# Tuning an antibody Fv against a Panagrolaimus F-box protein

Our target is an F-box domain-containing protein from Panagrolaimus: MSNPRTFVRVPLSDFPTDVLKWIKINANPKMLFKLMKCCKYFQDFPEFPFFVVKQFCTIEHWFFETLDGKFLTYKGEQEFEKINKNLWITDILAINGQANIFSSVFPKIAVCEARKLSFSCQKLSFDEFKFLTCSGNVKYLDITKTFINHENGDPVYIDSILKCVPNVEIFKW

We start from this Fv, numbered sequentially along each chain: VH: QVQLLESGAELARPGASVKLSCKASGYTNTFAWVQWVRQRPGQGLEWIGAILLADGYTRYSQKFKGKATLTADTSSSTASMQLSSLASEDSAVYYCARSFHLLDYWGQGTSVTVSS VL: DIQMTQSPSSLSASLGGKVTITCKANQDINNNLAWYQHKPGKGPRLLIYYASSLQSGISSRFSGSGSGRDYSFSISNLEPEDAATYYCLQASNAPRTFGGGTKLEIK

Folding the sequences together gives this model.
């Protein structure tokens, strides 16, 4: 058991059974995110579709840090592909150590609220970058040796990148 | 390869403070932790704490809060640990190690001797 | 905190032999366990990570196994250079904690 005893009372709580069933089947990520912030029942529910982590890093070893502070280590992309749940990243996303692996990682990211983003030797589209930065939470951005281009291949200039990270405090490029 | 260059041995009197340094070379990604571990004579390894080189964020073992203070100079890739109010039980070899998750590379150790 | 119980605390073995060292955690650490070699005057050296994965540049004479709470480390075809103290480390939870160490002597 990964949660030692989070006292969530939602099964004995205010939601009618029909509403809970509808939420389990139909809620989109934004709705689930709001419910998760309001009620821990949805974090602990067995059918919850997200793997919520504080950090995901590919530097030297592929690993996650869970919300309860545990680390889960993987040997690389092959073992990462076996993960059935989409990722919800709350603090750190670091894709480093191996060039050009971003395209295999990005499809598994459903929600990115990271405050620290670090990409080294990667290629991203501007749409992908906007998705990863849309929370407005990014305070640390390192895109050293990383290319961000429009889908058509046109370059994205630094002013457009900075507009995506209005609260950045440390920027490396 | 990654190298960690530690400051030299220290001899101190009880009640004094010492500052140990650890300079990382051979890698360029400042999104790394420098972790500190000590070994007292005849004993095993004890984790003290860690500092993120990128922004100086620290984590401490509860045992070492108030004893150890970690700082970082991002421009030189140097982490430092200050040990305060030294006592004889603080005599040990102190290691720094670079980490993203595991303590992959270690320094050679810095000896601190506290004598009356 | 996660406690790591490492056994034995010391052992002696002959050249060319095999030794096995164990670490037991007081809770599940999900293979987040590493093994280190430590020689006097040097920093520890990472040998095995993720319970069974061999670190780059380390001889295949070293191996690790286990899961859950119970982990083992072995050295085969012992060489004189294997005389050292060996430690396990759990990296599942902060604070990171080491086993008590195993001093290996080669006869």
């Amino acid at each position: 058991m990964s949660n030692p005893r989070t006292f969530v009372r939602v099964p004995l709580s205010d939601f009618p059974t029909d509403v809970l069933k509808w939420i389990k089947i139909n809620a989109n990520p934004k709705m689930l995110f709001k419910l998760m912030k309001c009620c821990k029942y949805f974090q602990d529910f067995p059918e919850f579709p997200f793997f919520v982590v504080k950090q995901f890093c590919t530097i030297e070893h592929w690993f996650f840090e869970t919300l309860d502070g545990k680390f889960l280590t993987y040997k690389g992309e092959q073992e990462f592909e076996k993960i059935n749940k989409n990722l919800w990243i709350t603090d750190i996303l670091a894709i480093n150590g191996q060039a050009n692996i971003f395209s295999s990682v990005f499809p598994k990211i459903a929600v990115c609220e990271a405050r620290k983003l670090s990409f080294s030797c990667q290629k991203l589209s501007f749409d992908e970058f906007k998705f990863l930065t849309c929370s407005g939470n990014v305070k640390y951005l390192d895109i050293t040796k990383t290319f961000i281009n429009h889908e058509n291949g046109d370059p994205v200039y630094i002013d457009s990148i900075l507009k995506c990270v209005p609260n950045v405090e440390i920027f490396k490029w | 390869q990654v190298q960690l260059l530690e400051s030299g041995a220290e001899l101190a009197r009880p009640g004094a403070s010492v500052k140990l340094s650890c300079k990382a070379s051979g890698y360029t990604n400042t999104f790394a932790w420098v972790q500190w571990v000590r070994q007292r004579p005849g004993q095993g390894l004890e984790w003290i704490g860690a500092i993120l080189l990128a922004d100086g964020y620290t984590r401490y073992s509860q045992k070492f809060k108030g004893k150890a203070t970690l700082t970082a100079d991002t421009s030189s890739s140097t982490a430092s640990m200050q040990l305060s109010s030294l006592a004889s039980e603080d005599s040990a070899v102190y290691y720094c190690a670079r980490s993203f998750h595991l303590l992959d590379y270690w320094g050679q150790g810095t000896s601190v001797t506290v004598s009356s | 905190d996660i406690q790591m119980t490492q056994s034995p605390s010391s052992l002696s073995a002959s050249l060319g032999g095999k030794v096995t060292i164990t670490c037991k955690a007081n809770q599940d650490i999900n293979n987040n366990l590493a093994w280190y070699q430590h020689k006097p005057g040097k920093g520890p050296r990472l040998l095995i990570y993720y319970a069974s994965s061999l670190q780059s540049g380390i001889s295949s004479r070293f191996s690790g196994s286990g899961s859950g709470r119970d982990y083992s480390f072995s050295i085969s075809n012992l060489e004189p250079e294997d005389a050292a103290t060996y430690y396990c480390l759990q990296a599942s939870n902060a604070p990171r904690t080491f086993g008590g160490g195993t001093k290996l002597e080669i006869k």

Every structure and outcome here is inferred from a computational model, with nothing measured.

## Candidate 1

We begin with heavy R98->E + light N32->D, and the model finds binding less likely. Heavy R98, in CDR-H3, forms a salt bridge with target E60, while light N32, in CDR-L1, hydrogen-bonds to target T73 and the F71 backbone. The mutant cannot be placed reliably. Setting one acid against another is a plausible cause, though we cannot separate the mutations.

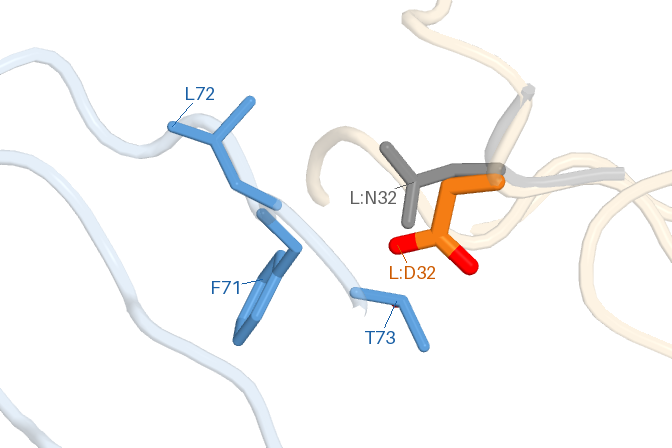
Light N32->D is overlaid on the earlier pose, with the old side chain gray, the new one orange and target F71, L72 and T73 blue. Only one of the repeated predictions is pictured each time, with dashes for its possible hydrogen bonds; the text goes by what most predictions agree on, which may be fewer bonds.

## Candidate 2

Back at the start, we take heavy D55->N + light Y49->L. By the model, this pair is less likely to bind. In CDR-H2, the amide removes the charge that pairs with target K116. In the light framework, leucine replaces a ring resting on target H61. Either loss could matter, but the new arrangement is too uncertain to tell us.

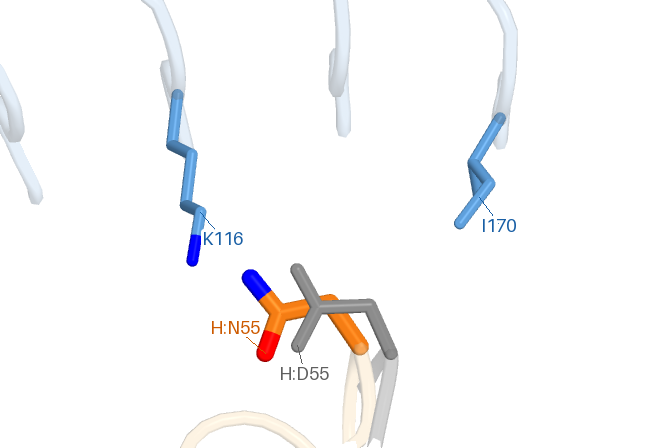
Heavy D55->N is laid onto the earlier pose beside target K116 and I170.

## Candidate 3

Next comes heavy D55->E + heavy D104->S, which lowers the predicted chance of binding. Glutamate keeps the charge facing target K116 but lengthens the side chain. Serine removes a CDR-H3 acid lying close to target E60, which should ease repulsion. Both sound reasonable, and without a dependable structure the result stays unexplained.

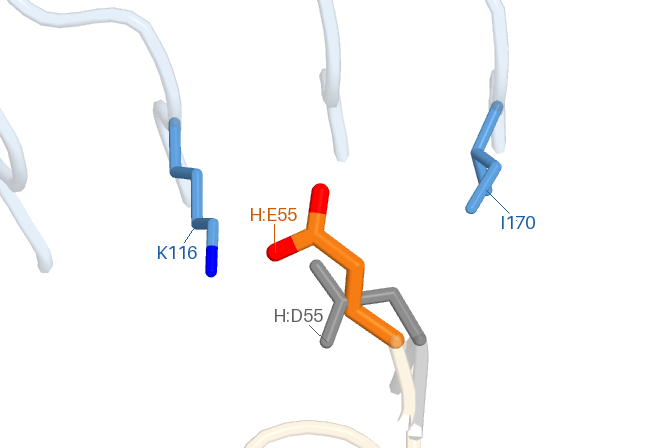
Heavy D55->E appears on the earlier pose with target K116 and I170.

## Candidate 4

What about heavy L52->R + heavy D104->L? Binding is again less likely, says the model, and it settles on no clear complex. Heavy L52, in CDR-H2, grazes target K116, so arginine might bring positive charges together. Leucine removes the acid near target E60 but offers that carboxylate no hydrogen bond.

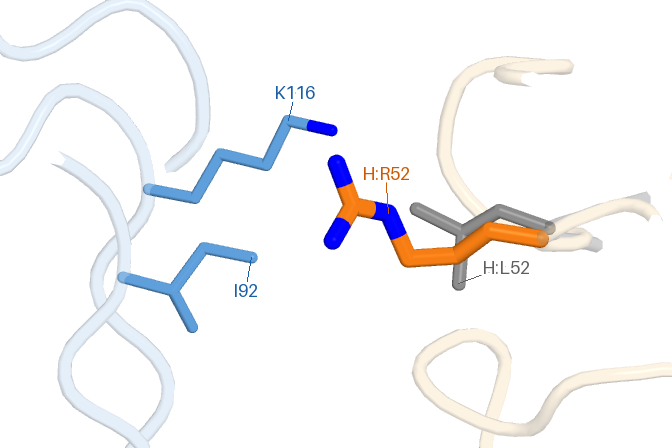
Heavy L52->R is superimposed on the earlier pose near target I92 and K116.

## Candidate 5

With heavy D104->N + light Y49->E, the modelled likelihood of binding falls. Asparagine neutralizes the charge beside target E60, while glutamate replaces the aromatic surface against target H61. Losing that surface may outweigh any relief, though the new contacts are uncertain. The starting design remains the running best.

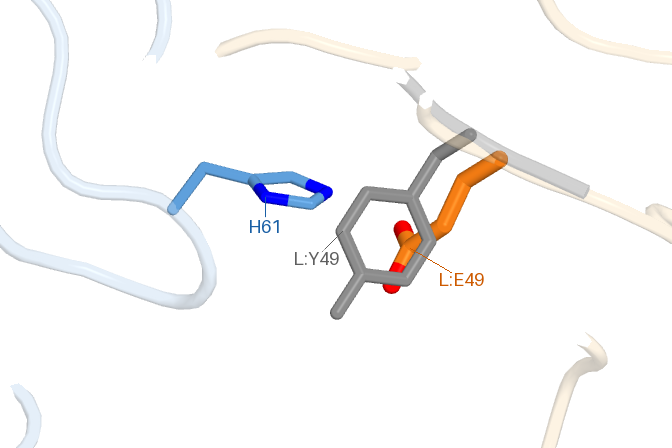
Light Y49->E is shown with target H61.

## Candidate 6

Now consider heavy N29->H + light S92->F. The model rates this candidate more likely to bind, and it becomes the running best.

In CDR-H1, the asparagine only brushes target N96 and S118, whereas histidine lies against target I59 and hydrogen-bonds to S118. In CDR-L3, phenylalanine keeps the backbone hydrogen bond to target F71 and adds packing against K70 and F71. Elsewhere, heavy F31 gains contact with target L117 and S118, although some interactions go, including the hydrogen bond from light N32 to target T73. Both rings plausibly fill unused space, so neither gets sole credit.

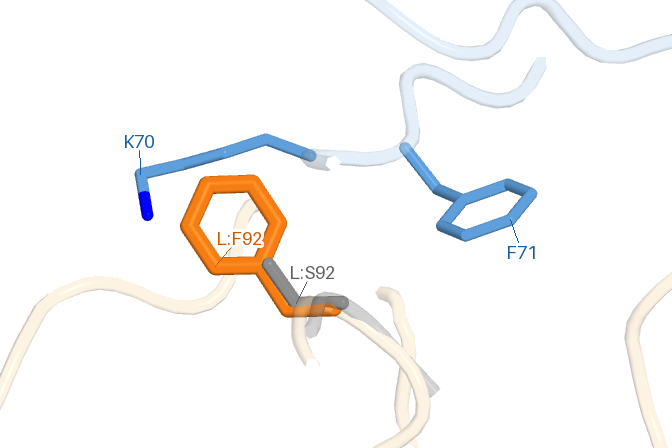
Light S92->F is shown beside target K70 and F71.

## Candidate 7

On that new background, light N32->K + light R96->K makes binding far less likely in the model. Both original residues meet target F71: light N32 through packing and a hydrogen bond to its backbone, light R96, in CDR-L3, only glancingly. Lysine may be a poor substitute for the short, neutral amide, but we have no trustworthy complex to check.

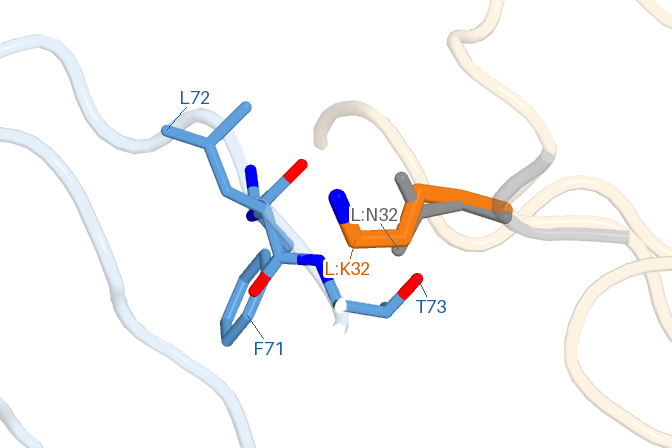
Light N32->K is placed on the earlier pose with target F71, L72 and T73.

## Candidate 8

Here we have heavy Y105->R + light Y49->F, and the predicted chance of binding drops sharply. Heavy Y105, in CDR-H3, skims target E60, and arginine finds no lasting partner despite its opposite charge. Phenylalanine still meets target H61. Nearby, light N32 and Y50 lose packing on target F71 and H61 respectively, but gain hydrogen bonds to target T73. These exchanges do not explain so large a drop.

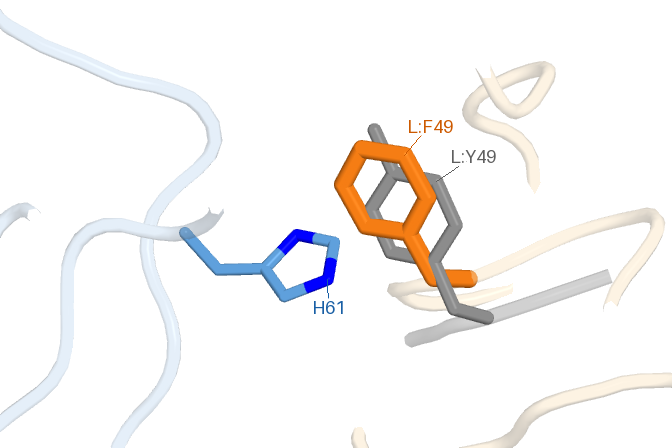
Light Y49->F appears next to target H61.

## Candidate 9

Take heavy H29->S + heavy A54->V + light F92->Y. This candidate is far less likely to bind, by the model, and has no reliable placement. Serine removes the ring that reaches target I59 and S118. Valine adds bulk where CDR-H2 meets target Y140, and tyrosine adds a hydroxyl near target K70 and F71. Lost packing, crowding or both could be responsible.

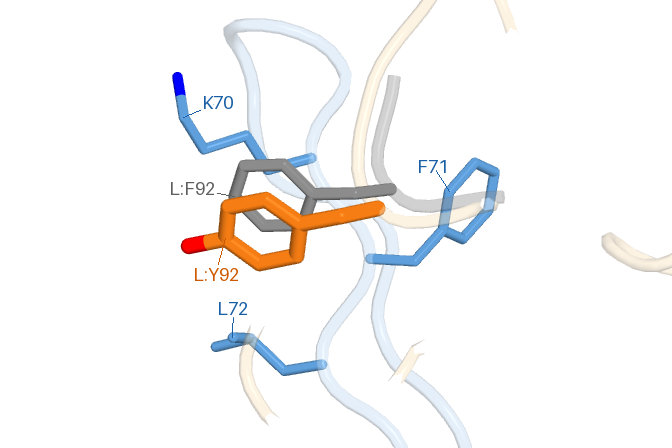
Light F92->Y is drawn with target K70, F71 and L72.

## Candidate 10

For heavy L52->Q + light F92->L, the model judges binding much less likely. In the running best, heavy L52 leans on target K116, and light F92 covers target K70 and F71. One mutation adds polarity and the other removes a ring, so both may weaken nonpolar packing, though the mutant's geometry is unresolved. We stay with candidate 6.

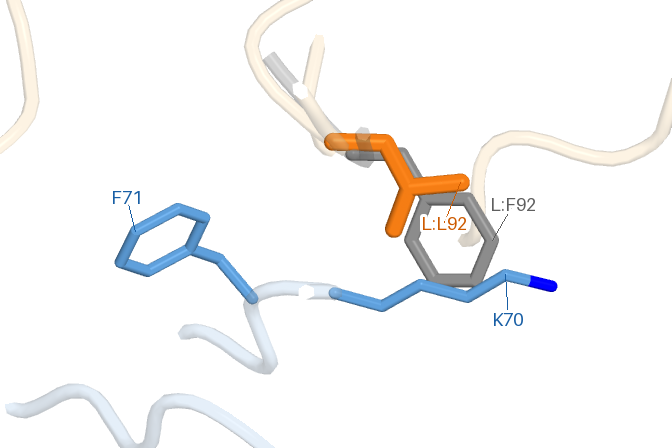
Light F92->L is seen alongside target K70 and F71.

## Candidate 11

We turn to heavy D104->S + light N32->E. Binding becomes more likely, according to the model, and we carry both forward.

Where aspartate faces target E60 with a like charge, serine offers a hydrogen bond. The light-chain glutamate gives up the asparagine's bond to the target F71 backbone, but stretches along F71, L72 and T73, hydrogen-bonding to both the backbone and side chain of T73. Heavy H101 also bonds to target T73, while heavy F100 shifts from target I59 and E60 to F71. Notice that the same serine appears in candidate 3: a losing pair need not condemn each member.

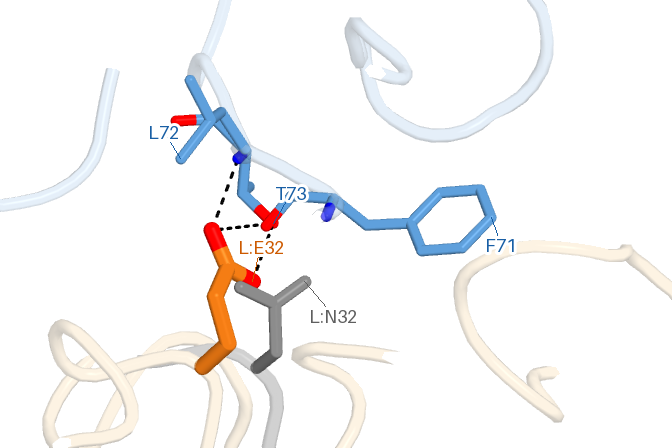
Light N32->E is shown with target F71, L72 and T73.

## Candidate 12

Next is heavy F100->G + light Y50->Q, which raises the modelled likelihood of binding and becomes the running best. In CDR-H3, glycine gives up the ring against target F71 and only grazes target I59 and F63. In CDR-L2, glutamine keeps the tyrosine's contact with target T73 and adds a hydrogen bond to its backbone. That bond may help, or glycine may let the loop relax.

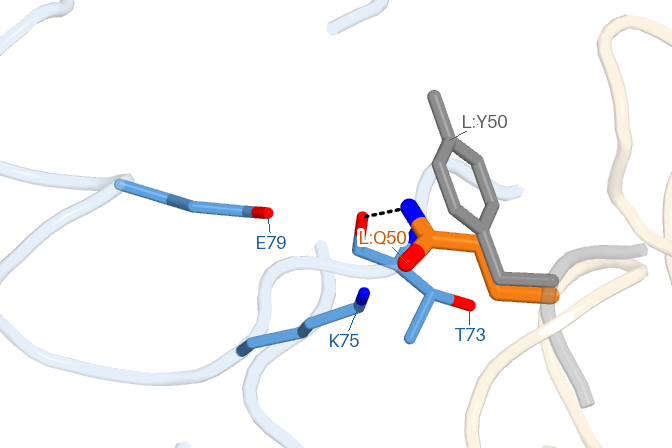
Light Y50->Q appears among target T73, K75 and E79.

## Candidate 13

Now we try heavy F31->N + heavy L52->F. The model considers this far less likely to bind. Heavy F31, in CDR-H1, covers a patch of target strands formed by I92, A94, S118 and Y140, and the small, polar asparagine makes only faint contacts. The new heavy F52 reaches target I92 and K116, where leucine merely brushes K116, but that apparently cannot make up for uncovering the patch.

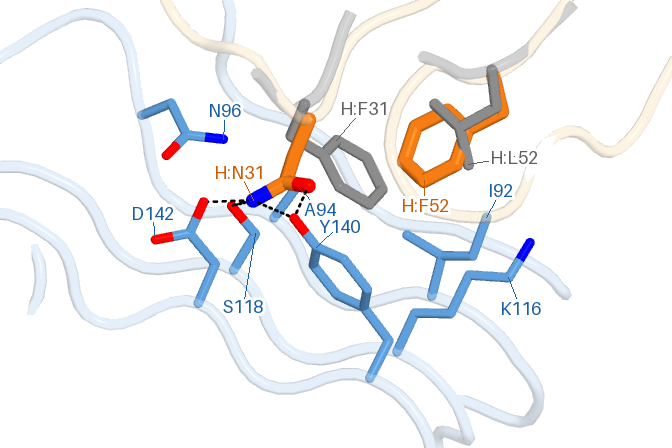
Heavy F31->N + heavy L52->F is shown with target residues including I92, A94, K116, S118 and Y140.

## Candidate 14

Heavy W33->Q + heavy R59->N leaves the Fv less likely to bind, by the model. Heavy W33, in CDR-H1, lightly touches target Q55. Heavy R59, in CDR-H2, forms a salt bridge with target E65 but also sits near the positive target K54. Neither replacement holds a steady contact. The lost bridge could matter, as could the tryptophan's role in supporting the loops.

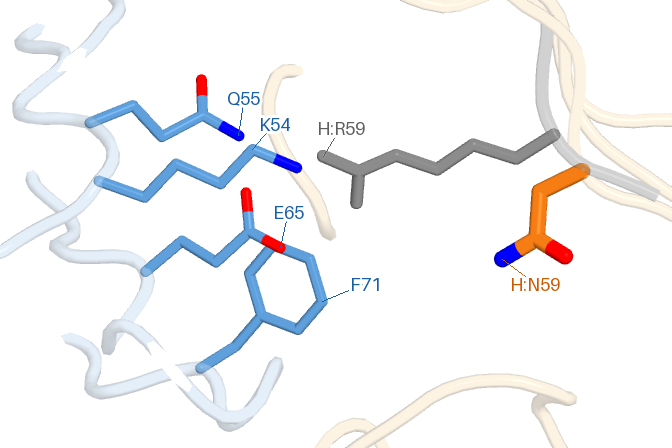
Heavy R59->N is drawn with target K54, Q55, E65 and F71.

## Candidate 15

With heavy R59->G + light Y49->I, the predicted chance of binding is about unchanged, so candidate 12 stays. Glycine loses both the attraction to target E65 and the repulsion from K54, which may offset each other. Isoleucine keeps the contact with target H61 but loses T73. The salt bridge therefore looks dispensable here, making it a doubtful sole explanation for candidate 14.

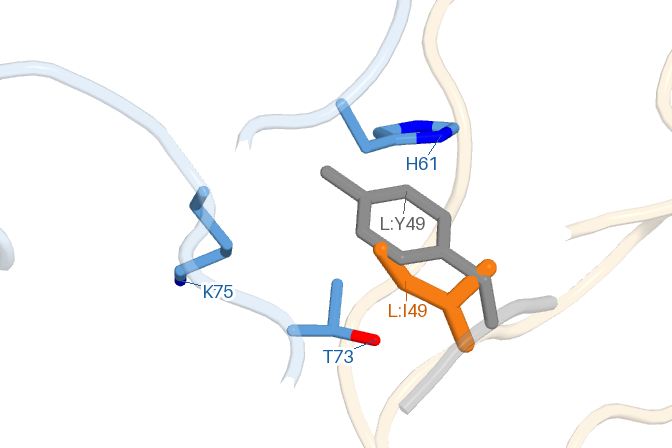
Light Y49->I is pictured near target H61, T73 and K75.

## Candidate 16

How does heavy S99->K + light Y49->L fare? The model makes it less likely to bind. Heavy S99, in CDR-H3, hydrogen-bonds to target E60. Lysine lies against target I59 and E60 without forming the salt bridge we might expect. Leucine, like isoleucine before it, keeps target H61 and loses T73. That resemblance casts suspicion on the lysine, without isolating it.

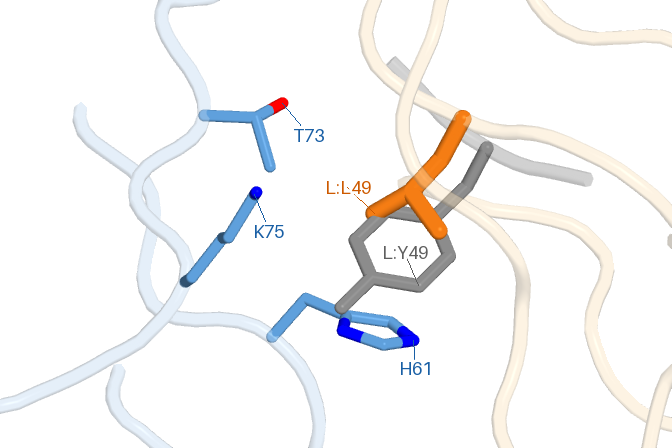
Light Y49->L is displayed with target H61, T73 and K75.

## Candidate 17

Still building on candidate 12, we make heavy V34->F + heavy G100->F + light A94->Y. The result is more likely to bind, by the model, and all three are kept.

The restored heavy F100 settles against target I59, E60 and F63, an area glycine hardly reaches. In CDR-L3, tyrosine meets target F71, where alanine has no stable contact. Heavy position 34, in CDR-H1, has no steady target contact either way, so any effect is probably indirect. Why might both removing and restoring heavy F100 accompany gains? The ring removed in candidate 12 lies on target F71, while this one occupies a different patch, so context may decide.

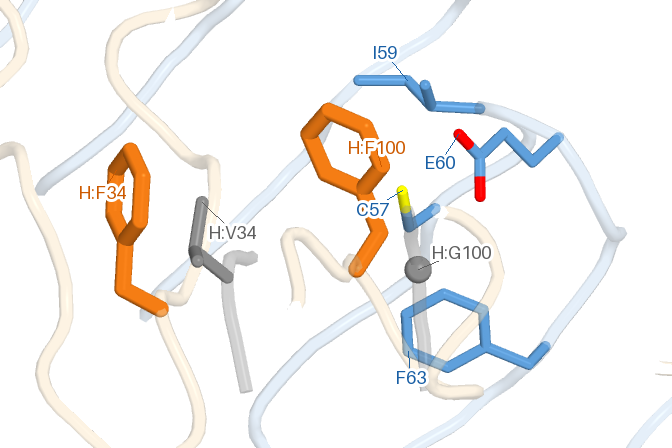
Heavy G100->F + heavy V34->F is shown with target C57, I59, E60 and F63.

## The resulting design and what the predictions favor

Candidate 17 is our overall best, with a confidently modelled interface and a far higher predicted likelihood of binding than the start. It carries heavy N29->H + V34->F + D104->S and light N32->E + Y50->Q + S92->F + A94->Y.

Here is its sequence: VH: QVQLLESGAELARPGASVKLSCKASGYTHTFAWFQWVRQRPGQGLEWIGAILLADGYTRYSQKFKGKATLTADTSSSTASMQLSSLASEDSAVYYCARSFHLLSYWGQGTSVTVSS VL: DIQMTQSPSSLSASLGGKVTITCKANQDINNELAWYQHKPGKGPRLLIYQASSLQSGISSRFSGSGSGRDYSFSISNLEPEDAATYYCLQAFNYPRTFGGGTKLEIK

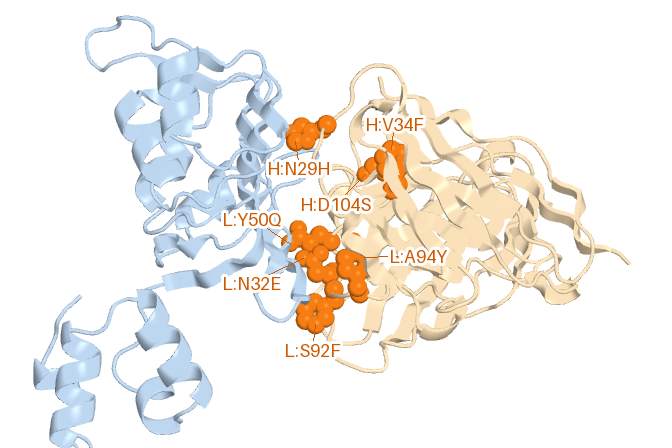
The final complex shows the target in pale blue, the binder in pale orange and side chains that differ from the start as orange spheres.

So what does this target want? The mutations always come in groups, so our reading of each position is an inference. The predictions favor rings over the target's strands and adjoining loops: heavy F31 on target I92 and Y140, heavy H29 between target I59 and S118, and light F92 and Y94 at target K70 and F71. Heavy H101 and, in the right context, heavy F100 cover target F63.

They also favor well-placed polar partners: light E32 and Q50 hydrogen-bonding to target T73, heavy D55 pairing with target R115 and K116, and a positive heavy R98 with a small, neutral heavy S104 at target E60.

They disfavor combinations that add an acid beside target E60, shrink heavy H29, heavy F31 or light F92, or put lysine at light 32 or heavy 99. Even conservative swaps at heavy D55 and light F92 appear only in losing candidates, so those side chains are best left in place.